Nanobody variants against a Crinkler effector domain

At the middle of this site sat a leucine, a greasy side chain on a helix otherwise rich in charges, with a strand running alongside. It belonged to our target, a Crinkler effector protein N-terminal domain-containing protein from the fungus Rhizophagus irregularis.

The target sequence: MQITLKCFVLGENLSNSFKVKIDTGDTVLDLKKLIFEKKKNDITSKYPSELKLWKVDIGKDDEEKRKILRNQSRYTSELEGTELSPDESISKSWHSTGNRQPKENSIHVIVRGKLD

The starting nanobody: QVQLQESGGGLVMTGGSLRLSCAVSGRTDEVSGSAWFRQAPGKEREFVSGMNVYLDRTYSADSVKDRFTISRDKTKNTVYLQMNSLKPEDTAVYYCAAYTELSSSPRRYPEEYDYWGQGTQVTVSS

This is the structural model for those sequences.
């Protein structure tokens, strides 16, 4: 079953958030491949596997966390996310129905490239 | 904008081969996938073969899956359709199409494609 995830790359403007449609049976590595090809000219990573992804739920009205995203290029625990392992299924984190669906108008995935 | 230009069509005998090319230009970095469709006289446009460029996944209609192969040369921004063992029922105008939505799902319907070429005629004679 397909879901839509809104992704944000740390250090970018929030207006550069983007959506990815992924099957819940696909892996986190598959998600990294889609993100990498979209953002490879904007990040220093050479390979999709070098990306780090966190599951988050940052609603459009969550000004505390959105201020963090505007001001920081690194991940911080204040975002309250869980790092996604590349070999796990998307379905471990999200479902296409029920209370584990990605919430509308939220950022669901934080992306960090390979930075110094 | 993405621009698509097909070439390589023509007349070929039953059992023969052709390779179609689709030159992709413009904002090529926005393309998430490409496909070939075909339309015979009096029929609706139908899916032939497609690919997701990020996942290296390809998909083909059952009627062609053992005979046609989609591929891409990233350095030339060109998508190909290798057509082998051609039959008269393969006679059609062949269209190249591209989509930009970032998705892992196969795209087999014309409505899912954002950009189209003008088509190239393939005629397979007995």
């Amino acid at each position: 079953m397909q879901i839509t995830l809104k992704c944000f790359v740390l250090g970018e403007n929030l207006s550069n958030s983007f959506k990815v449609k992924i099957d819940t049976g696909d892996t986190v590595l598959d998600l990294k491949k889609l993100i990498f090809e979209k953002k490879k000219n904007d990040i220093t990573s050479k390979y999709p596997s070098e990306l780090k992804l966190w599951k988050v739920d940052i609603g459009k009205d969550d000004e505390e966390k959105r201020k963090i995203l505007r001001n920081q290029s690194r991940y911080t625990s204040e975002l309250e996310g869980t790092e996604l392992s590349p070999d796990e299924s998307i379905s471990k984190s999200w479902h296409s129905t029920g209370n584990r669906q990605p919430k509308e108008n939220s950022i669901h995935v934080i992306v960090r490239g390979k930075l110094d | 904008q993405v621009q698509l230009q097909e070439s390589g069509g023509g007349l070929v005998m039953t059992g023969g081969s052709l390779r179609l090319s689709c030159a992709v230009s413009g904002r090529t970095d926005e393309v998430s996938g490409s496909a070939w469709f075909r339309q015979a006289p009096g029929k609706e446009r139908e899916f032939v073969s497609g690919m997701n460029v990020y996942l290296d996944r390809t998909y083909s209609a059952d009627s062609v899956k053992d005979r046609f192969t989609i591929s891409r040369d990233k350095t030339k921004n060109t998508v190909y359709l290798q057509m082998n063992s051609l039959k008269p029922e393969d006679t059609a105008v062949y269209y190249c199409a591209a989509y930009t939505e970032l998705s892992s799902s196969p795209r087999r319907y014309p409505e899912e494609y954002d950009y189209w070429g003008q088509g190239t005629q393939v005629t397979v004679s007995s």

Nothing here was measured: the structures and their effects on binding are a prediction model's estimates, plausible at best. Numbering is sequential along each chain, with no antibody scheme applied.

That leucine was the target's Leu34. The nanobody's CDR2 lay against its helix, with Tyr54 and Leu55 packing there and Arg57 forming salt bridges to the target's Asp26 and Asp30. CDR3 followed the target's strand around Lys21. A script chose the mutations, and each variant was built from, and compared with, the best design so far, the incumbent.

1. Ser104→Asn, in CDR3, caused a large decrease in predicted affinity. The serine had made a backbone-to-backbone hydrogen bond with the target's Lys21, packed on Ile22, and hydrogen-bonded to Asp26 and the backbone of Asp23. With asparagine, the model could not place the nanobody reliably. The longer amide probably did not fit a niche suited to a small hydroxyl. The starting design stayed the incumbent.

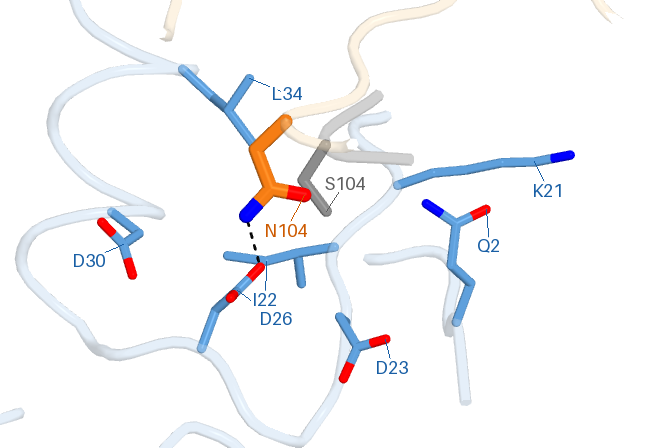
Ser104→Asn near the target's Lys21, Ile22, Asp23 and Asp26, with the old side chain gray, the new one orange and target residues blue. In every panel, a dashed line is a polar contact in that particular model; the text counts only contacts that most of the models share.

2. Leu102→Trp and Ser104→Lys, both in CDR3, decreased predicted affinity sharply. Leu102 had nestled among the target's Phe18, Val20, Leu34 and Lys38, its backbone bonded to Lys21. No dependable pose survived, and the pair was dropped. Both replacements were bigger, so crowding seemed likely, though either could have been responsible.

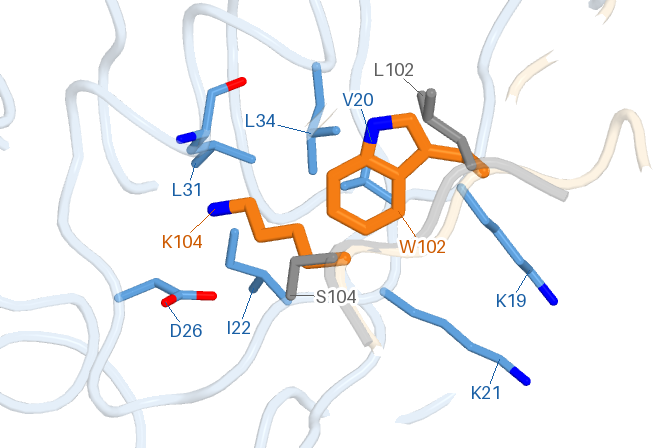
Leu102→Trp and Ser104→Lys, laid onto the earlier pose, beside the target's Val20, Lys21, Ile22, Asp26 and Leu34.

3. With Leu55→Val, in CDR2, predicted affinity decreased. The leucine had rested on the target's Asp30, Lys33 and Leu34, whereas the valine variant's placement was uncertain. Valine is also hydrophobic, but it is shorter and branches nearer the backbone, so it may have lacked the reach. Leucine stayed.

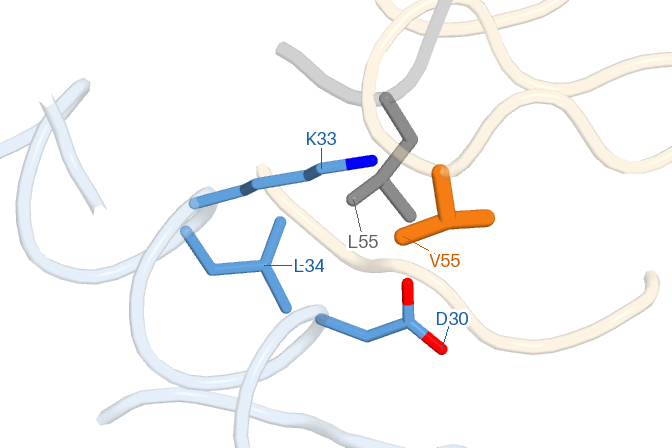
Leu55→Val beside the target's Asp30, Lys33 and Leu34.

4. Tyr54→Asn with Leu55→His brought a steep decrease in predicted affinity. Tyr54 had covered the target's Leu34 and Glu37, next to Leu55's patch, and now the complex had no trustworthy arrangement. Putting more polar groups over an exposed leucine was a plausible cause, but the two CDR2 mutations could not be separated. Neither was kept.

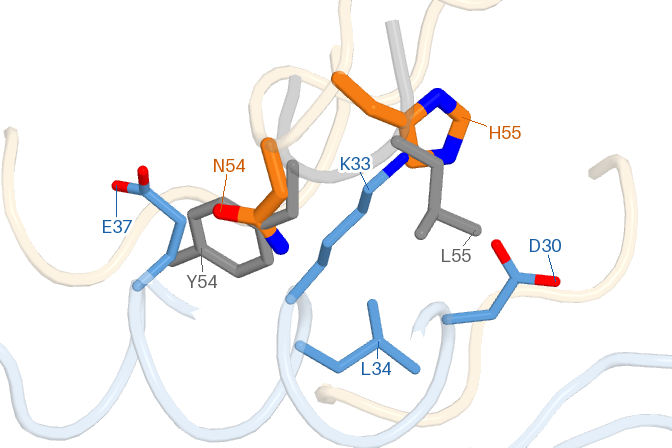
Tyr54→Asn and Leu55→His, laid onto the earlier pose, by the target's Asp30, Lys33, Leu34 and Glu37.

5. Tyr54→Val increased predicted affinity. Valine packed on the target's Leu34 and Glu37 just as tyrosine had, and the nanobody's Leu102 now reached Glu37 too. The aromatic ring was evidently dispensable, and removing it perhaps let the loops settle better against the helix. This variant became the incumbent.

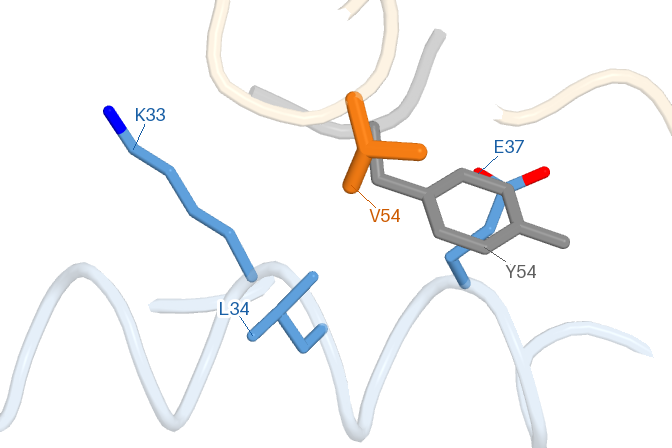
Tyr54→Val beside the target's Lys33, Leu34 and Glu37.

6. Predicted affinity decreased with Glu101→Tyr, in CDR3. Glutamate had packed on the target's Lys21 and formed a salt bridge with it, while tyrosine found no lasting partner. The nanobody's Arg107 gained a hydrogen bond to the target's Gln2, but Leu102 lost its hold on Glu37. Giving up the charge pair was the likely cost, and Glu101 was retained.

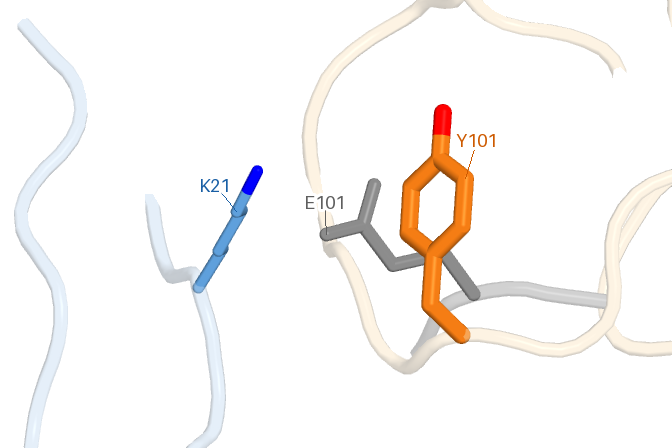
Glu101→Tyr beside the target's Lys21.

7. Val53→Leu in CDR2 and Leu102→Val in CDR3 together increased predicted affinity. Position 53 had no consistent contact with the target before or after. In the incumbent, Leu102 had packed on the target's Glu37 and Lys38; valine lay on Leu34 and Lys38, without the backbone bond to Lys21. Trading a charged neighbour for a hydrophobic one may have helped, although an indirect effect from position 53 was also possible. Both were carried forward.

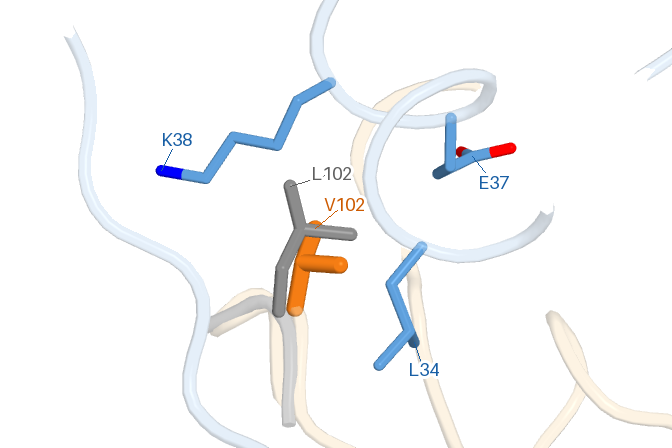
Leu102→Val beside the target's Leu34, Glu37 and Lys38.

8. Val54→Lys in CDR2 with Ser104→Phe in CDR3 produced a large decrease in predicted affinity. Valine had been packing on the target's Lys33, Leu34 and Glu37, and serine had held its hydrogen bonds along the strand. The model no longer settled on a pose. Lysine might have been repelled by Lys33, while phenylalanine brought bulk and no hydroxyl. Either could have sufficed, and the incumbent stood.

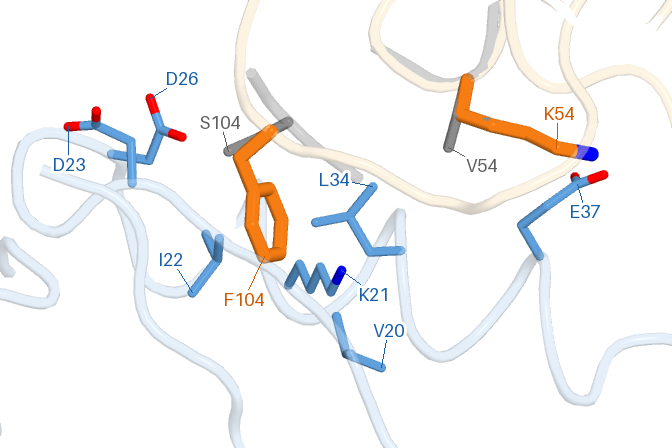
Val54→Lys and Ser104→Phe, laid onto the earlier pose, near the target's Lys21, Ile22, Asp26, Leu34 and Glu37.

9. For Asp29→Glu in CDR1 and Leu55→Phe in CDR2, predicted affinity decreased greatly. The nanobody's Asp29 had only grazed the target's Glu37, Lys40 and Asn41, whereas Leu55 had sat firmly on the helix. With no reliable pose to inspect, a poorly fitting ring at 55 was the natural suspect, though an unproven one. Both were discarded.

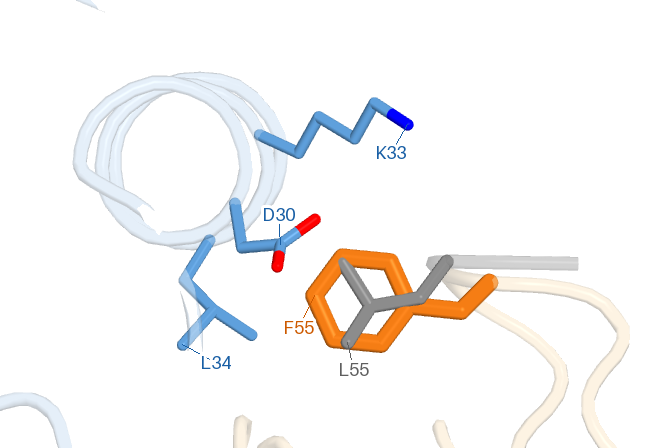
Leu55→Phe beside the target's Asp30, Lys33 and Leu34.

10. Asn52→Ser and Val54→Gly, both in CDR2, increased predicted affinity. Serine brushed the target's Leu34, where asparagine had made no steady contact, and glycine merely skimmed Lys33 and Glu37, giving up valine's packing. In CDR3, Val102 gained packing on the target's Val20 and regained the backbone bond to Lys21, while Arg107 replaced Ser105 in bonding to Gln2. A slimmer CDR2 may have let CDR3 seat better. The pair entered the incumbent.

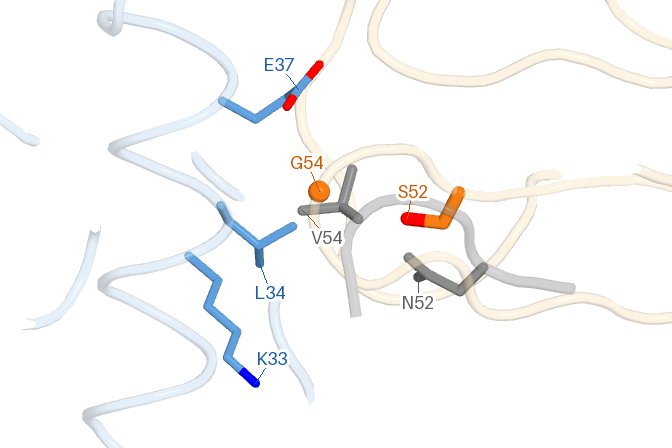
Asn52→Ser and Val54→Gly beside the target's Lys33, Leu34 and Glu37.

11. An increase in predicted affinity followed Ser52→Ile in CDR2 and Ser105→Asn in CDR3. Isoleucine touched the target's Leu34 as lightly as serine had, but Asn105 packed on the target's Gln2, firming up a faint contact. The nanobody's Arg107 lost its bond to Gln2, along with its unfavorable closeness to the target's positive Lys21. The CDR3 changes offered the more visible explanation, but neither mutation was tested alone. Both were kept.

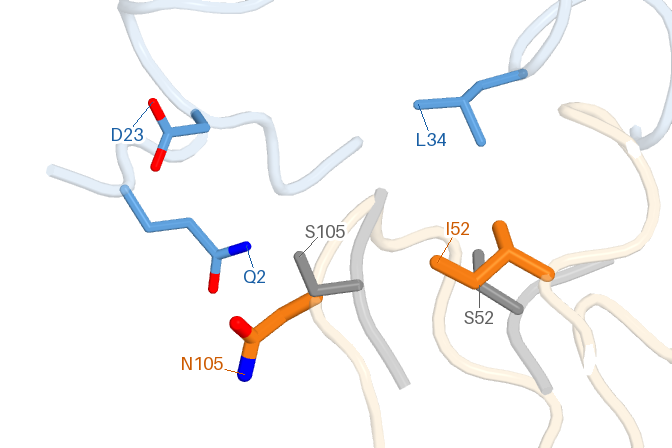
Ser52→Ile and Ser105→Asn with the target's Gln2, Asp23 and Leu34.

12. Leu55→Asn decreased predicted affinity heavily. Asparagine, close to leucine in size but polar, kept none of the packing on the target's Asp30, Lys33 and Leu34. The nanobody's Arg57 also lost its salt bridges to Asp26 and Asp30. This suggested that leucine's hydrophobic contact held that stretch of CDR2 in place, and it remained in the incumbent.

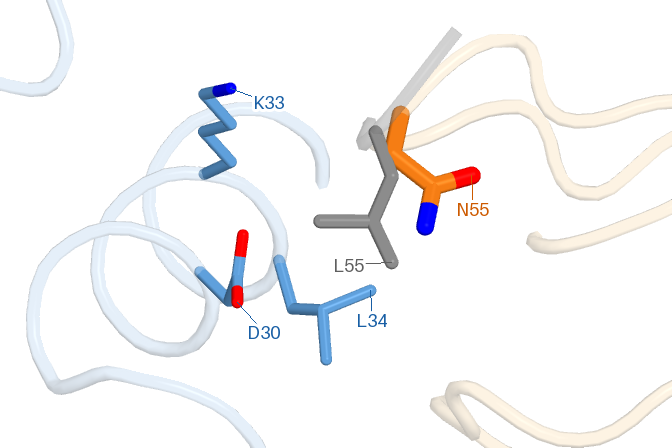
Leu55→Asn beside the target's Asp30, Lys33 and Leu34.

13. Asp29→Thr, in CDR1, left predicted affinity essentially unchanged. The aspartate had lain near the target's like-charged Asp42; threonine removed that repulsion and packed on Asn41. However, the nanobody's Arg107 was again close to the target's Lys21. These effects may have cancelled, or this edge of the site may have mattered little. The mutation was not adopted.

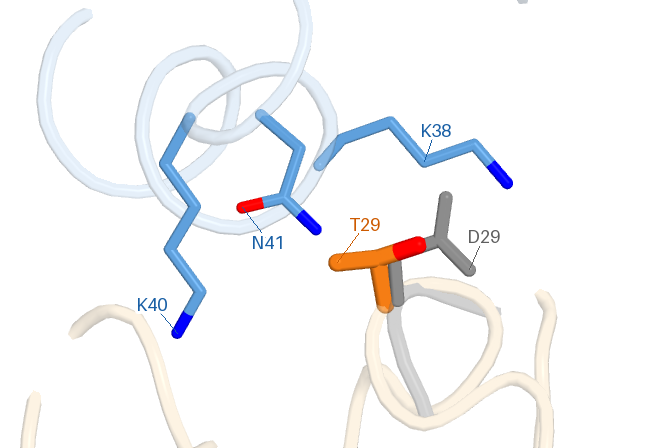
Asp29→Thr beside the target's Lys38, Lys40 and Asn41.

14. With Ser32→Leu in CDR1 and Ser103→Asp in CDR3, predicted affinity increased. Ser32 had made no stable contact, but leucine packed on the target's Glu37 and Lys38, presumably against their carbon stems. Position 103 exchanged a hydrogen bond to the target's Gln2 for packing on Lys21, a sensible neighbour for an acid, although no salt bridge appeared. Either change could have outweighed the return of the nanobody's Arg107 to Lys21's vicinity. This variant took over as incumbent.

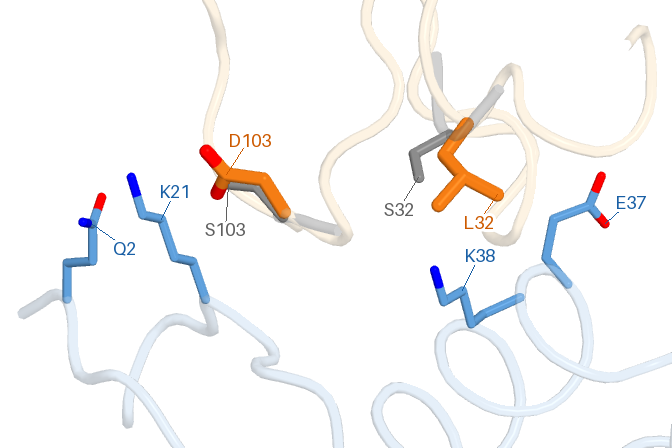
Ser32→Leu and Ser103→Asp with the target's Gln2, Lys21, Glu37 and Lys38.

15. Asp29→Asn in CDR1 and Ile52→Leu in CDR2 led to a large decrease in predicted affinity. Asparagine packed on the target's Asn41, which aspartate had only brushed, and leucine lost isoleucine's slight touch on Leu34. Such small contact changes did not explain so large a drop. The incumbent was kept.

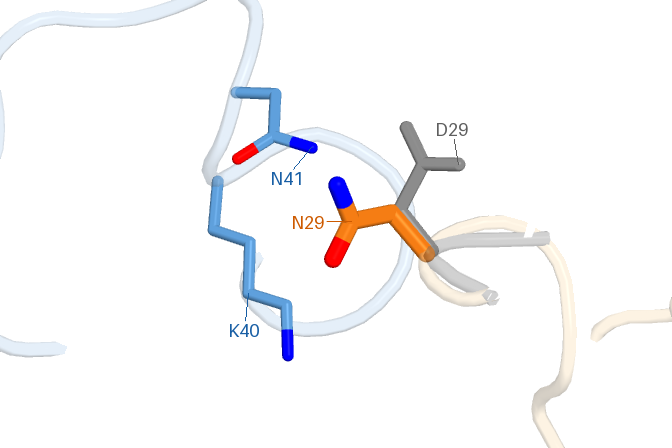
Asp29→Asn beside the target's Lys40 and Asn41.

The best design overall was therefore variant 14, with a confidently modelled interface and a predicted affinity far above the start. It carried Ser32→Leu, Asn52→Ile, Val53→Leu, Tyr54→Gly, Leu102→Val, Ser103→Asp and Ser105→Asn.

Its sequence: QVQLQESGGGLVMTGGSLRLSCAVSGRTDEVLGSAWFRQAPGKEREFVSGMILGLDRTYSADSVKDRFTISRDKTKNTVYLQMNSLKPEDTAVYYCAAYTEVDSNPRRYPEEYDYWGQGTQVTVSS

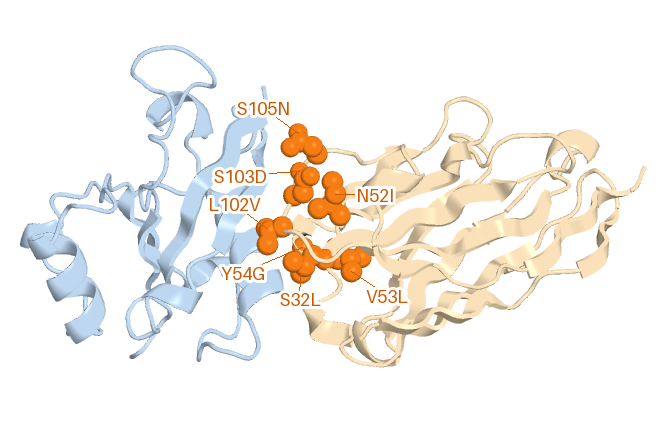
The whole final complex, target pale blue and nanobody pale orange, with side chains that differ from the start as orange spheres.

So what did this target want? Along its helix, the predictions favored aliphatic side chains: the nanobody's Leu55 on Asp30, Lys33 and Leu34, Val102 on Val20, Leu34 and Lys38, and Leu32 on Glu37 and Lys38, though the last two arrived with other mutations. Position 54 did best small. Along the target's strand, they favored backbone pairing with Lys21 from positions 102 and 104, and a small hydroxyl at 104 bonding near Asp23 and Asp26.

Around that core, the preferred design had the nanobody's Arg57 paired with the target's Asp26 and Asp30, framework Arg72 with Glu37, and the amide of Asn105 with Gln2. It put Asp103 against Lys21 and kept Glu101, although that residue was no longer among the final contacts. Like charges still met where the nanobody's Arg107 neared Lys21 and Arg72 neared Lys40. The predictions argued against tyrosine at 101 and, above all, against enlarging Ser104 or making Leu55 shorter or polar. Variants with aromatic rings at 55, 102 or 104 also fared badly, though each carried a second mutation.